The target was a nuclease from Alphaproteobacteria.

Target sequence: MIPLLLLASVVAPGTTFTCTPVAVWDGDGPIWCAEGPRIRLEGIAAREMDETCRPGHPCPRASGRAARDHLVALLGGARGTLRTGHIVVRGSPLTCVSNGSAKGDRTGALCRSQQVGDLSCAMVRDGYALAWARYGGNRLCRSARTSSNRR

Starting minibinder sequence: QKIVDYEEWLKKLTKEEQEAIEYLRKKLAEQHGEKAAEGFMAFLEMMTEEQADIFLELLKAYIAGNLSEEDMIQFILTLIAAHAFQQYLKKLAQ

Backbone model:
């Protein structure tokens, strides 16, 4: 698809890449990576920071602020605030798999941390976002089902 | 993906921002050695537009007192490491 070659900041679909988190806007992102990409967590929807839900989007009961604060906690906690309102984090590197553009200069991706596992799954499992079936949300948390084969 | 022209980018910054960059470069050299300071300059001269945006927003937060000097230094080290790793990956792909 030609648009992927024209969007220099968007990671090509299927590519595995590293994101070291630096800043967070809301509960489904963007997460700003030290490496450059801006991640929208794939397969989920969190309530917007203005506490509304966009028409046609899943609309979780958890507030947008609570969802953001939870994602910040999963990424190691707040270190500061940018003048834009983004919460600064100093998180351990994430391993991400791109699903391509997620509107504008954002990359839609599934990202995992060693401490938490898949972040999209964690946000849904912990009650701060809803799975979004149109974007693969019905496949979240699958790795948890395979962990029973250890021992 | 576009590399920012560092000299032109620097000229657009406020005097306070320019002075903060020089202050942080000196602090980095003092705390982590001249190699770290060289790495910071290499990063600044090879920033993508996205990396420049991230760095400038962190710098503004530091200047405003919304980010500690310790955290700002650690973010600079993170940016150096991310840049160095990207350069390494580019070499492997050649």
């Amino acid at each position: 698809m030609i648009p992927l070659l024209l969007l220099a900041s968007v990671v090509a679909p299927g590519t595995t890449f590293t994101c070291t988190p630096v800043a967070v806007w809301d509960g489904d992102g963007p997460i700003w990576c030290a490496e450059g990409p801006r991640i929208r967590l794939e397969g989920i929807a969190a309530r917007e920071m203005d506490e509304t839900c966009r028409p046609g989007h899943p609309c979780p009961r958890a507030s947008g602020r609570a969802a953001r604060d939870h994602l910040v906690a999963l990424l190691g906690g707040a270190r500061g605030t940018l003048r834009t309102g983004h919460i600064v984090v100093r998180g351990s590197p994430l391993t991400c798999v791109s699903n391509g553009s997620a509107k504008g200069d954002r990359t839609g991706a599934l990202c995992r941390s060693q401490q938490v596992g898949d972040l999209s799954c964690a946000m849904v499992r912990d009650g701060y976002a809803l799975a979004w079936a149109r974007y693969g949300g019905n496949r979240l948390c699958r790795s948890a089902r395979t962990s029973s084969n250890r021992r | 993906q576009k590399i920012v022209d560092y000299e032109e980018w620097l000229k657009k910054l406020t005097k306070e921002e320019q002075e903060a960059i020089e202050y942080l470069r000196k602090k980095l050299a003092e705390q982590h050695g001249e190699k770290a300071a060289e790495g910071f300059m290499a990063f600044l001269e090879m920033m993508t537009e996205e990396q420049a945006d991230i760095f400038l927003e962190l710098l503004k937060a530091y200047i405003a007192g919304n980010l500690s000097e310790e955290d700002m230094i650690q973010f600079i080290l993170t940016l150096i490491a991310a840049h160095a790793f990207q350069q390494y990956l580019k070499k492997l792909a050649q």

All structures and binding effects described here were computed, and would need to be confirmed by experiment.

The first variant carried I54M in helix 4 of the binder, where isoleucine had rested against target A34. Modelling suggested that the mutation enhanced recognition of the target, and it was carried forward. Methionine kept the original contact and also reached target V22 and W32, so its longer, flexible side chain probably filled this hydrophobic patch more completely.

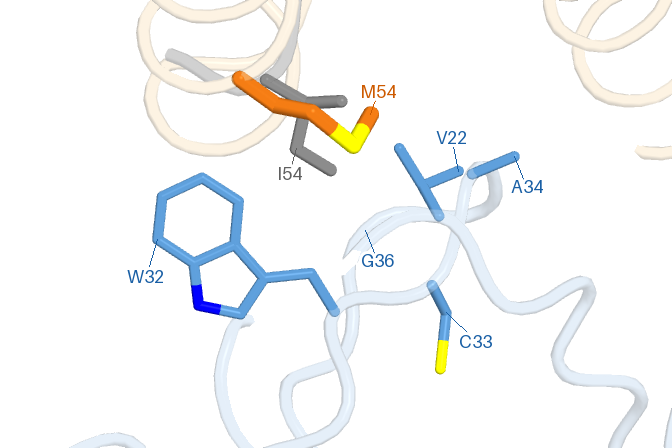
I54M beside target V22, W32 and A34, with the old side chain in gray, the new one in orange and target residues in blue. Here and below, any dashes link polar atoms that lie close in one sampled model; only those that persist from model to model count as bonds in the text.

E50Y/T78S replaced a helix 4 glutamate lying against target S9 and a helix 5 threonine touching target T20. The pair was predicted to leave the binder attached less tightly and was set aside. Tyrosine spread over target L6, S9 and G36 and hydrogen-bonded to D105, whereas serine only grazed target R90. Helix 5 also lost contacts with target A34 and E35, which may have outweighed the gains, although neither mutation could be blamed individually.

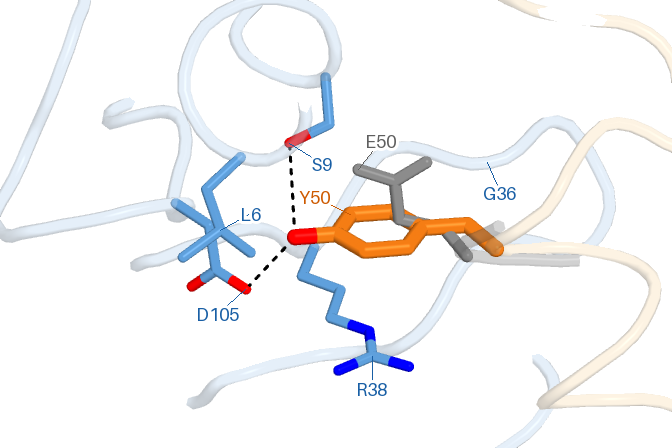
E50Y with target L6, S9, G36 and D105.

E50N changed only that glutamate beside target S9. In terms of predicted binding, the variant was superior to the running best and took its place. Asparagine hydrogen-bonded to target S9 and the G36 backbone and lay against R38, suggesting that a short amide suited the polar groups at this site.

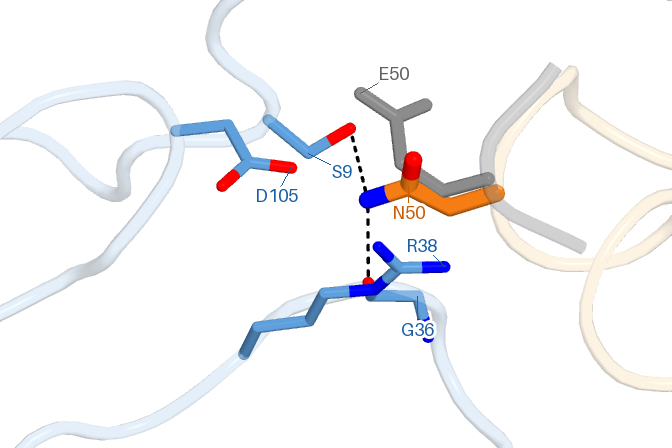
E50N with target S9, G36 and R38.

Q51Y altered the neighbouring binder glutamine, which hydrogen-bonded to the backbone of target A34 and touched E35. It left the computed hold on the target far looser than that of the running best, and glutamine was retained. Tyrosine preserved both interactions, but binder N50 lost its packing against target G36. The ring may have disturbed its neighbour, though the contacts hardly explained so large a penalty.

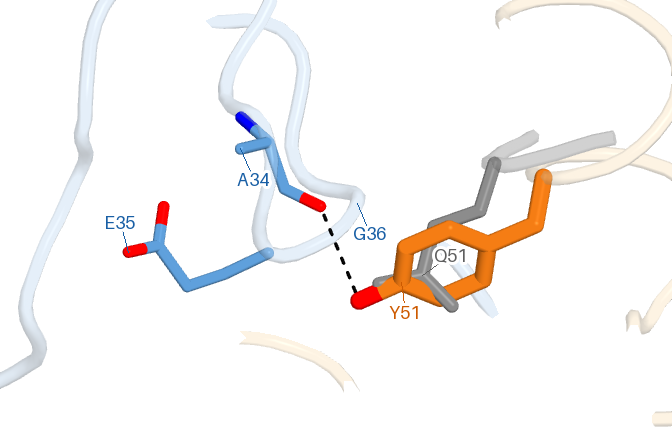
Q51Y with target A34, E35 and G36.

D71I removed a helix 5 aspartate that formed salt bridges with target R79 and R90. With this mutation present, the binder's hold was expected to loosen, so it was not kept. Isoleucine scarcely reached target R79, and binder T78 lost contact with target T20. A hydrocarbon side chain was presumably a poor partner for the charged arginines.

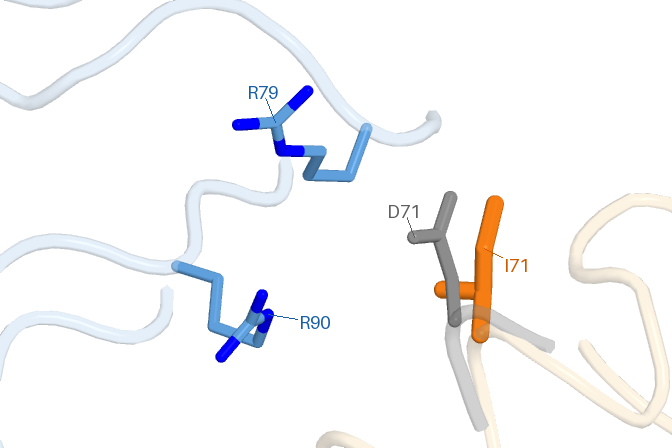
D71I with target R79 and R90.

D71F put an aromatic ring in place of the same salt-bridging aspartate. Grafting it onto the running best loosened the modelled grip, and it too was dropped. Phenylalanine did lie against target R79, V88 and R90, but binder Q74 and F75 gave up contacts along target V88 to R90. The ring appeared to compete with its neighbours while sacrificing the polar interactions.

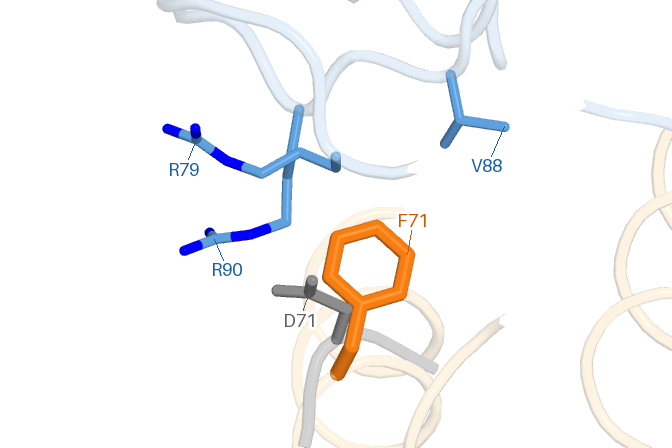
D71F with target R79, V88 and R90.

D71Q exchanged that aspartate, still paired with both target arginines, for a neutral amide. The model suggested essentially no effect on recognition, and aspartate stayed. Glutamine made no salt bridges but hydrogen-bonded to the backbone of target R79. Taken together, the substitutions at binder position 71 implied that polar bonding mattered more than negative charge itself.

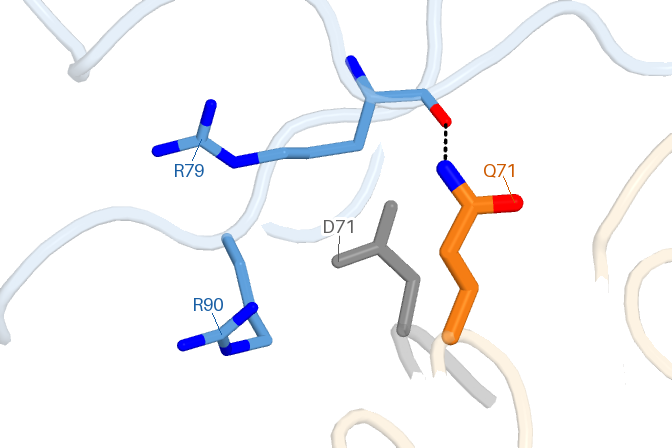
D71Q with target R79 and R90.

L67H/Q86I changed a binder loop leucine that brushed target R79 and V88, and a helix 5 glutamine bonded to the backbone of target E35. The pair was predicted to leave binding far weaker and was rejected. The variant could not be placed reliably on the target, so neither its contacts nor the responsible mutation could be identified.

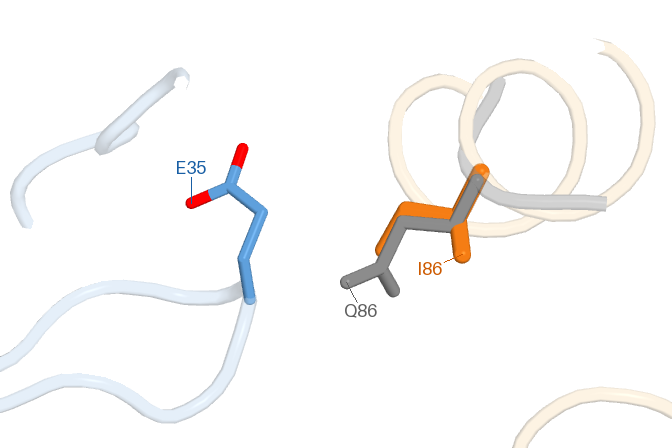
Q86I near target E35, with the variant laid onto the earlier design's pose.

F75Y added a hydroxyl to a helix 5 ring seated on target V22, V88, V89 and R90. For computed binding, the variant was on par with the running best, which remained in place. Tyrosine kept that packing and added hydrogen bonds to the target backbone at V89 and R90. These may only have repaid the cost of taking the hydroxyl out of water.

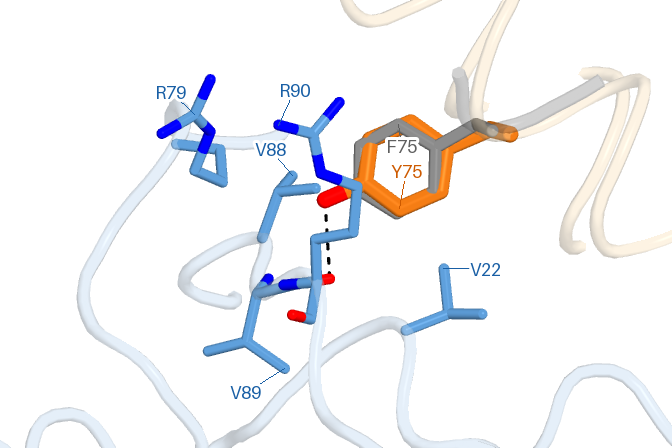
F75Y with target V22, V88, V89 and R90.

Q1R/A61T replaced the binder's N-terminal glutamine, hydrogen-bonded to target S9, and a helix 4 alanine in marginal contact with target T81 and L82. It left the predicted hold about as it was and was not adopted. Arginine merely skimmed target A8, and threonine made only glancing contact with target T81 to R83. Both positions seemed peripheral, although opposing effects could have cancelled.

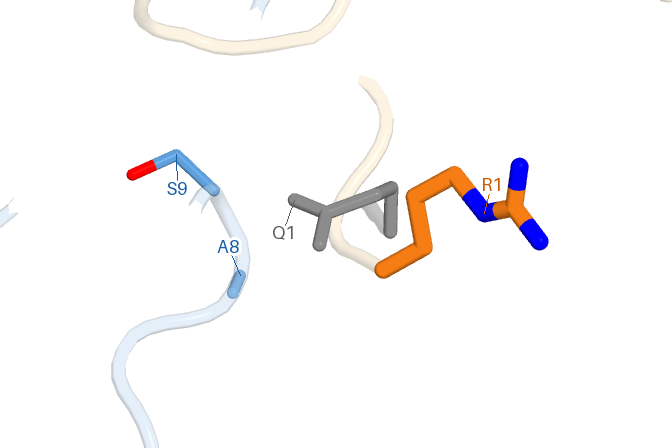
Q1R with target A8 and S9.

L67D/T78Y mutated the loop leucine near target R79 and V88 together with the threonine resting on target T20. With both present, the hold was expected to loosen greatly, and the variant was discarded. Tyrosine packed against target T20, P21 and R90 and bonded to the P21 and G91 backbones, while aspartate hardly met target R79. Elsewhere, binder E57 lost its salt bridge to target R83. The bulky ring may have shifted the binder, or a charge may have suited the leucine's site poorly; the variant did not separate these possibilities.

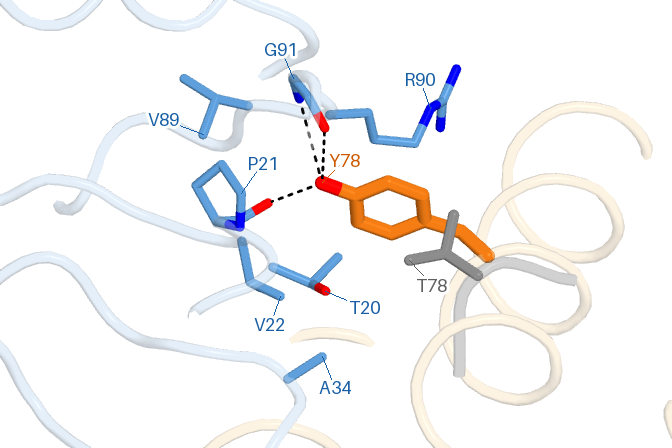
T78Y with target T20, P21, R90 and G91.

D53E/F75T lengthened a helix 4 aspartate that only just reached target R38 and removed the ring covering target V22 and V88 to R90. Grafting the pair onto the running best improved its predicted grip, and both mutations were carried forward. Glutamate formed a salt bridge with target R38, whereas threonine retained only faint contact with target V22 and V88. In the binder loop, N66 gained a backbone-to-backbone hydrogen bond with target T81 and L67 settled against target V88, although binder D71 lost its salt bridge to target R79. The acid's longer reach and the closer loop were both plausible causes, but neither mutation was tested alone.

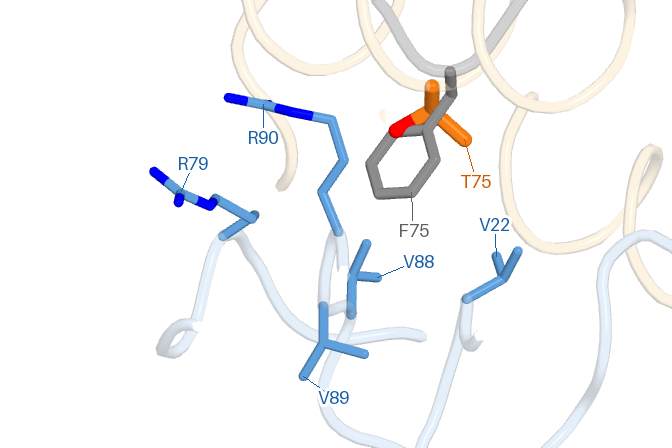
F75T with target V22, V88, V89 and R90.

M54L replaced the methionine that now lay across target V22, W32, C33 and A34. Modelling indicated little change in recognition, and methionine was kept. Leucine held on to target V22 and W32 only. Since the original isoleucine had packed against neither, reaching these side chains was probably what counted at this position.

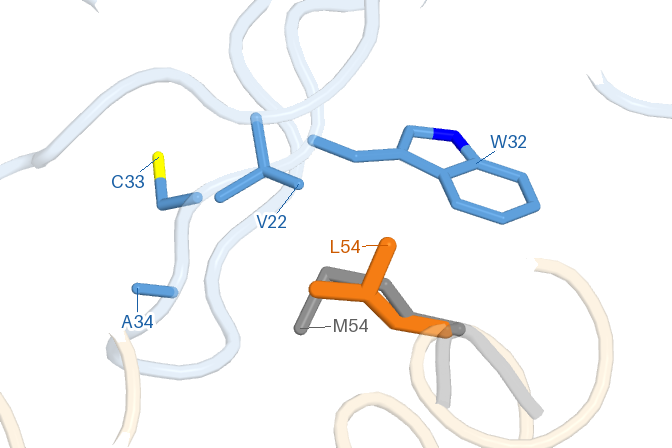
M54L with target V22, W32, C33 and A34.

Q86S shortened the helix 5 glutamine, which by now touched target E35 without a hydrogen bond. The mutation was predicted to leave the binder attached about as tightly, and the running best stood. Serine made no lasting contact with the target, suggesting that this interaction was dispensable in the current design.

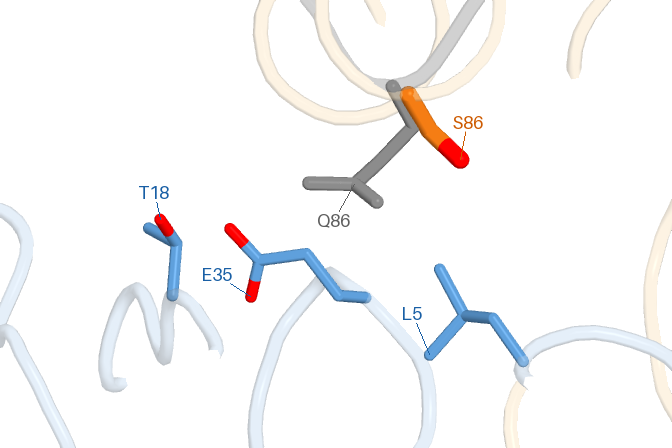
Q86S with target L5, T18 and E35.

Q74M/T78P altered a helix 5 glutamine lying on target R90 and the nearby threonine, now in light contact with target T20 and R90. In terms of modelled binding, the variant was inferior to the running best and was not retained. Methionine still met target R90 and proline grazed target T20 and A34, but the backbone bond between binder N66 and target T81 disappeared. Proline lacks the amide hydrogen used in helical bonding and may have distorted helix 5, though its effect was not isolated.

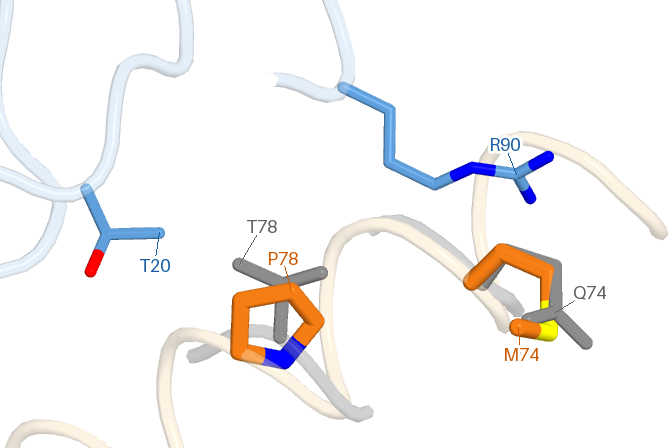
Q74M/T78P with target T20 and R90.

The best design overall carried E50N/D53E/I54M/F75T and was predicted to bind far better than the starting minibinder.

Final sequence: QKIVDYEEWLKKLTKEEQEAIEYLRKKLAEQHGEKAAEGFMAFLEMMTENQAEMFLELLKAYIAGNLSEEDMIQTILTLIAAHAFQQYLKKLAQ

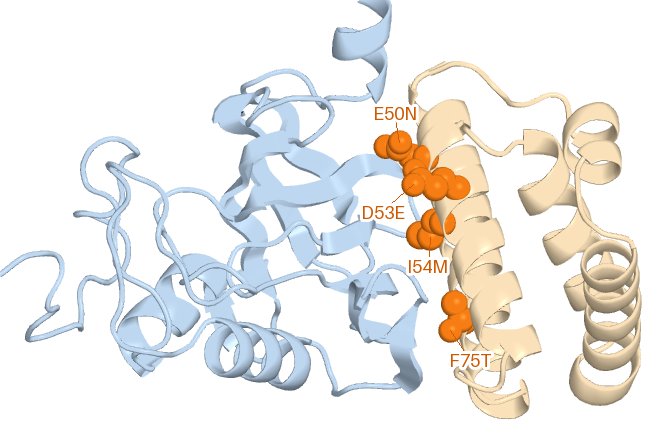
The final complex, with the target in pale blue, the binder in pale orange and side chains that differ from the start as orange spheres.

For this target, the predictions favoured a hydrophobic centre bordered by polar contacts. In binder helix 4, this meant methionine or leucine at position 54 to reach target V22 and W32, and amides at positions 50 and 51 to bond with the target backbone from A34 to G36. Binder L58 extended the hydrophobic patch and binder E57 paired with target R83, though neither was varied. Glutamate at binder position 53, facing target R38, was favoured in combination with threonine at 75, in a design whose loop lay against target T81 and V88. In helix 5, position 71 fared best with aspartate or glutamine near target R79 and R90, while position 86 tolerated shortening. The predictions disfavoured hydrophobic residues at binder position 71 and tyrosine at 51. Less certainly, because these were tested only in pairs, they also argued against replacing binder L67 with a polar residue or binder T78 with serine, tyrosine or proline.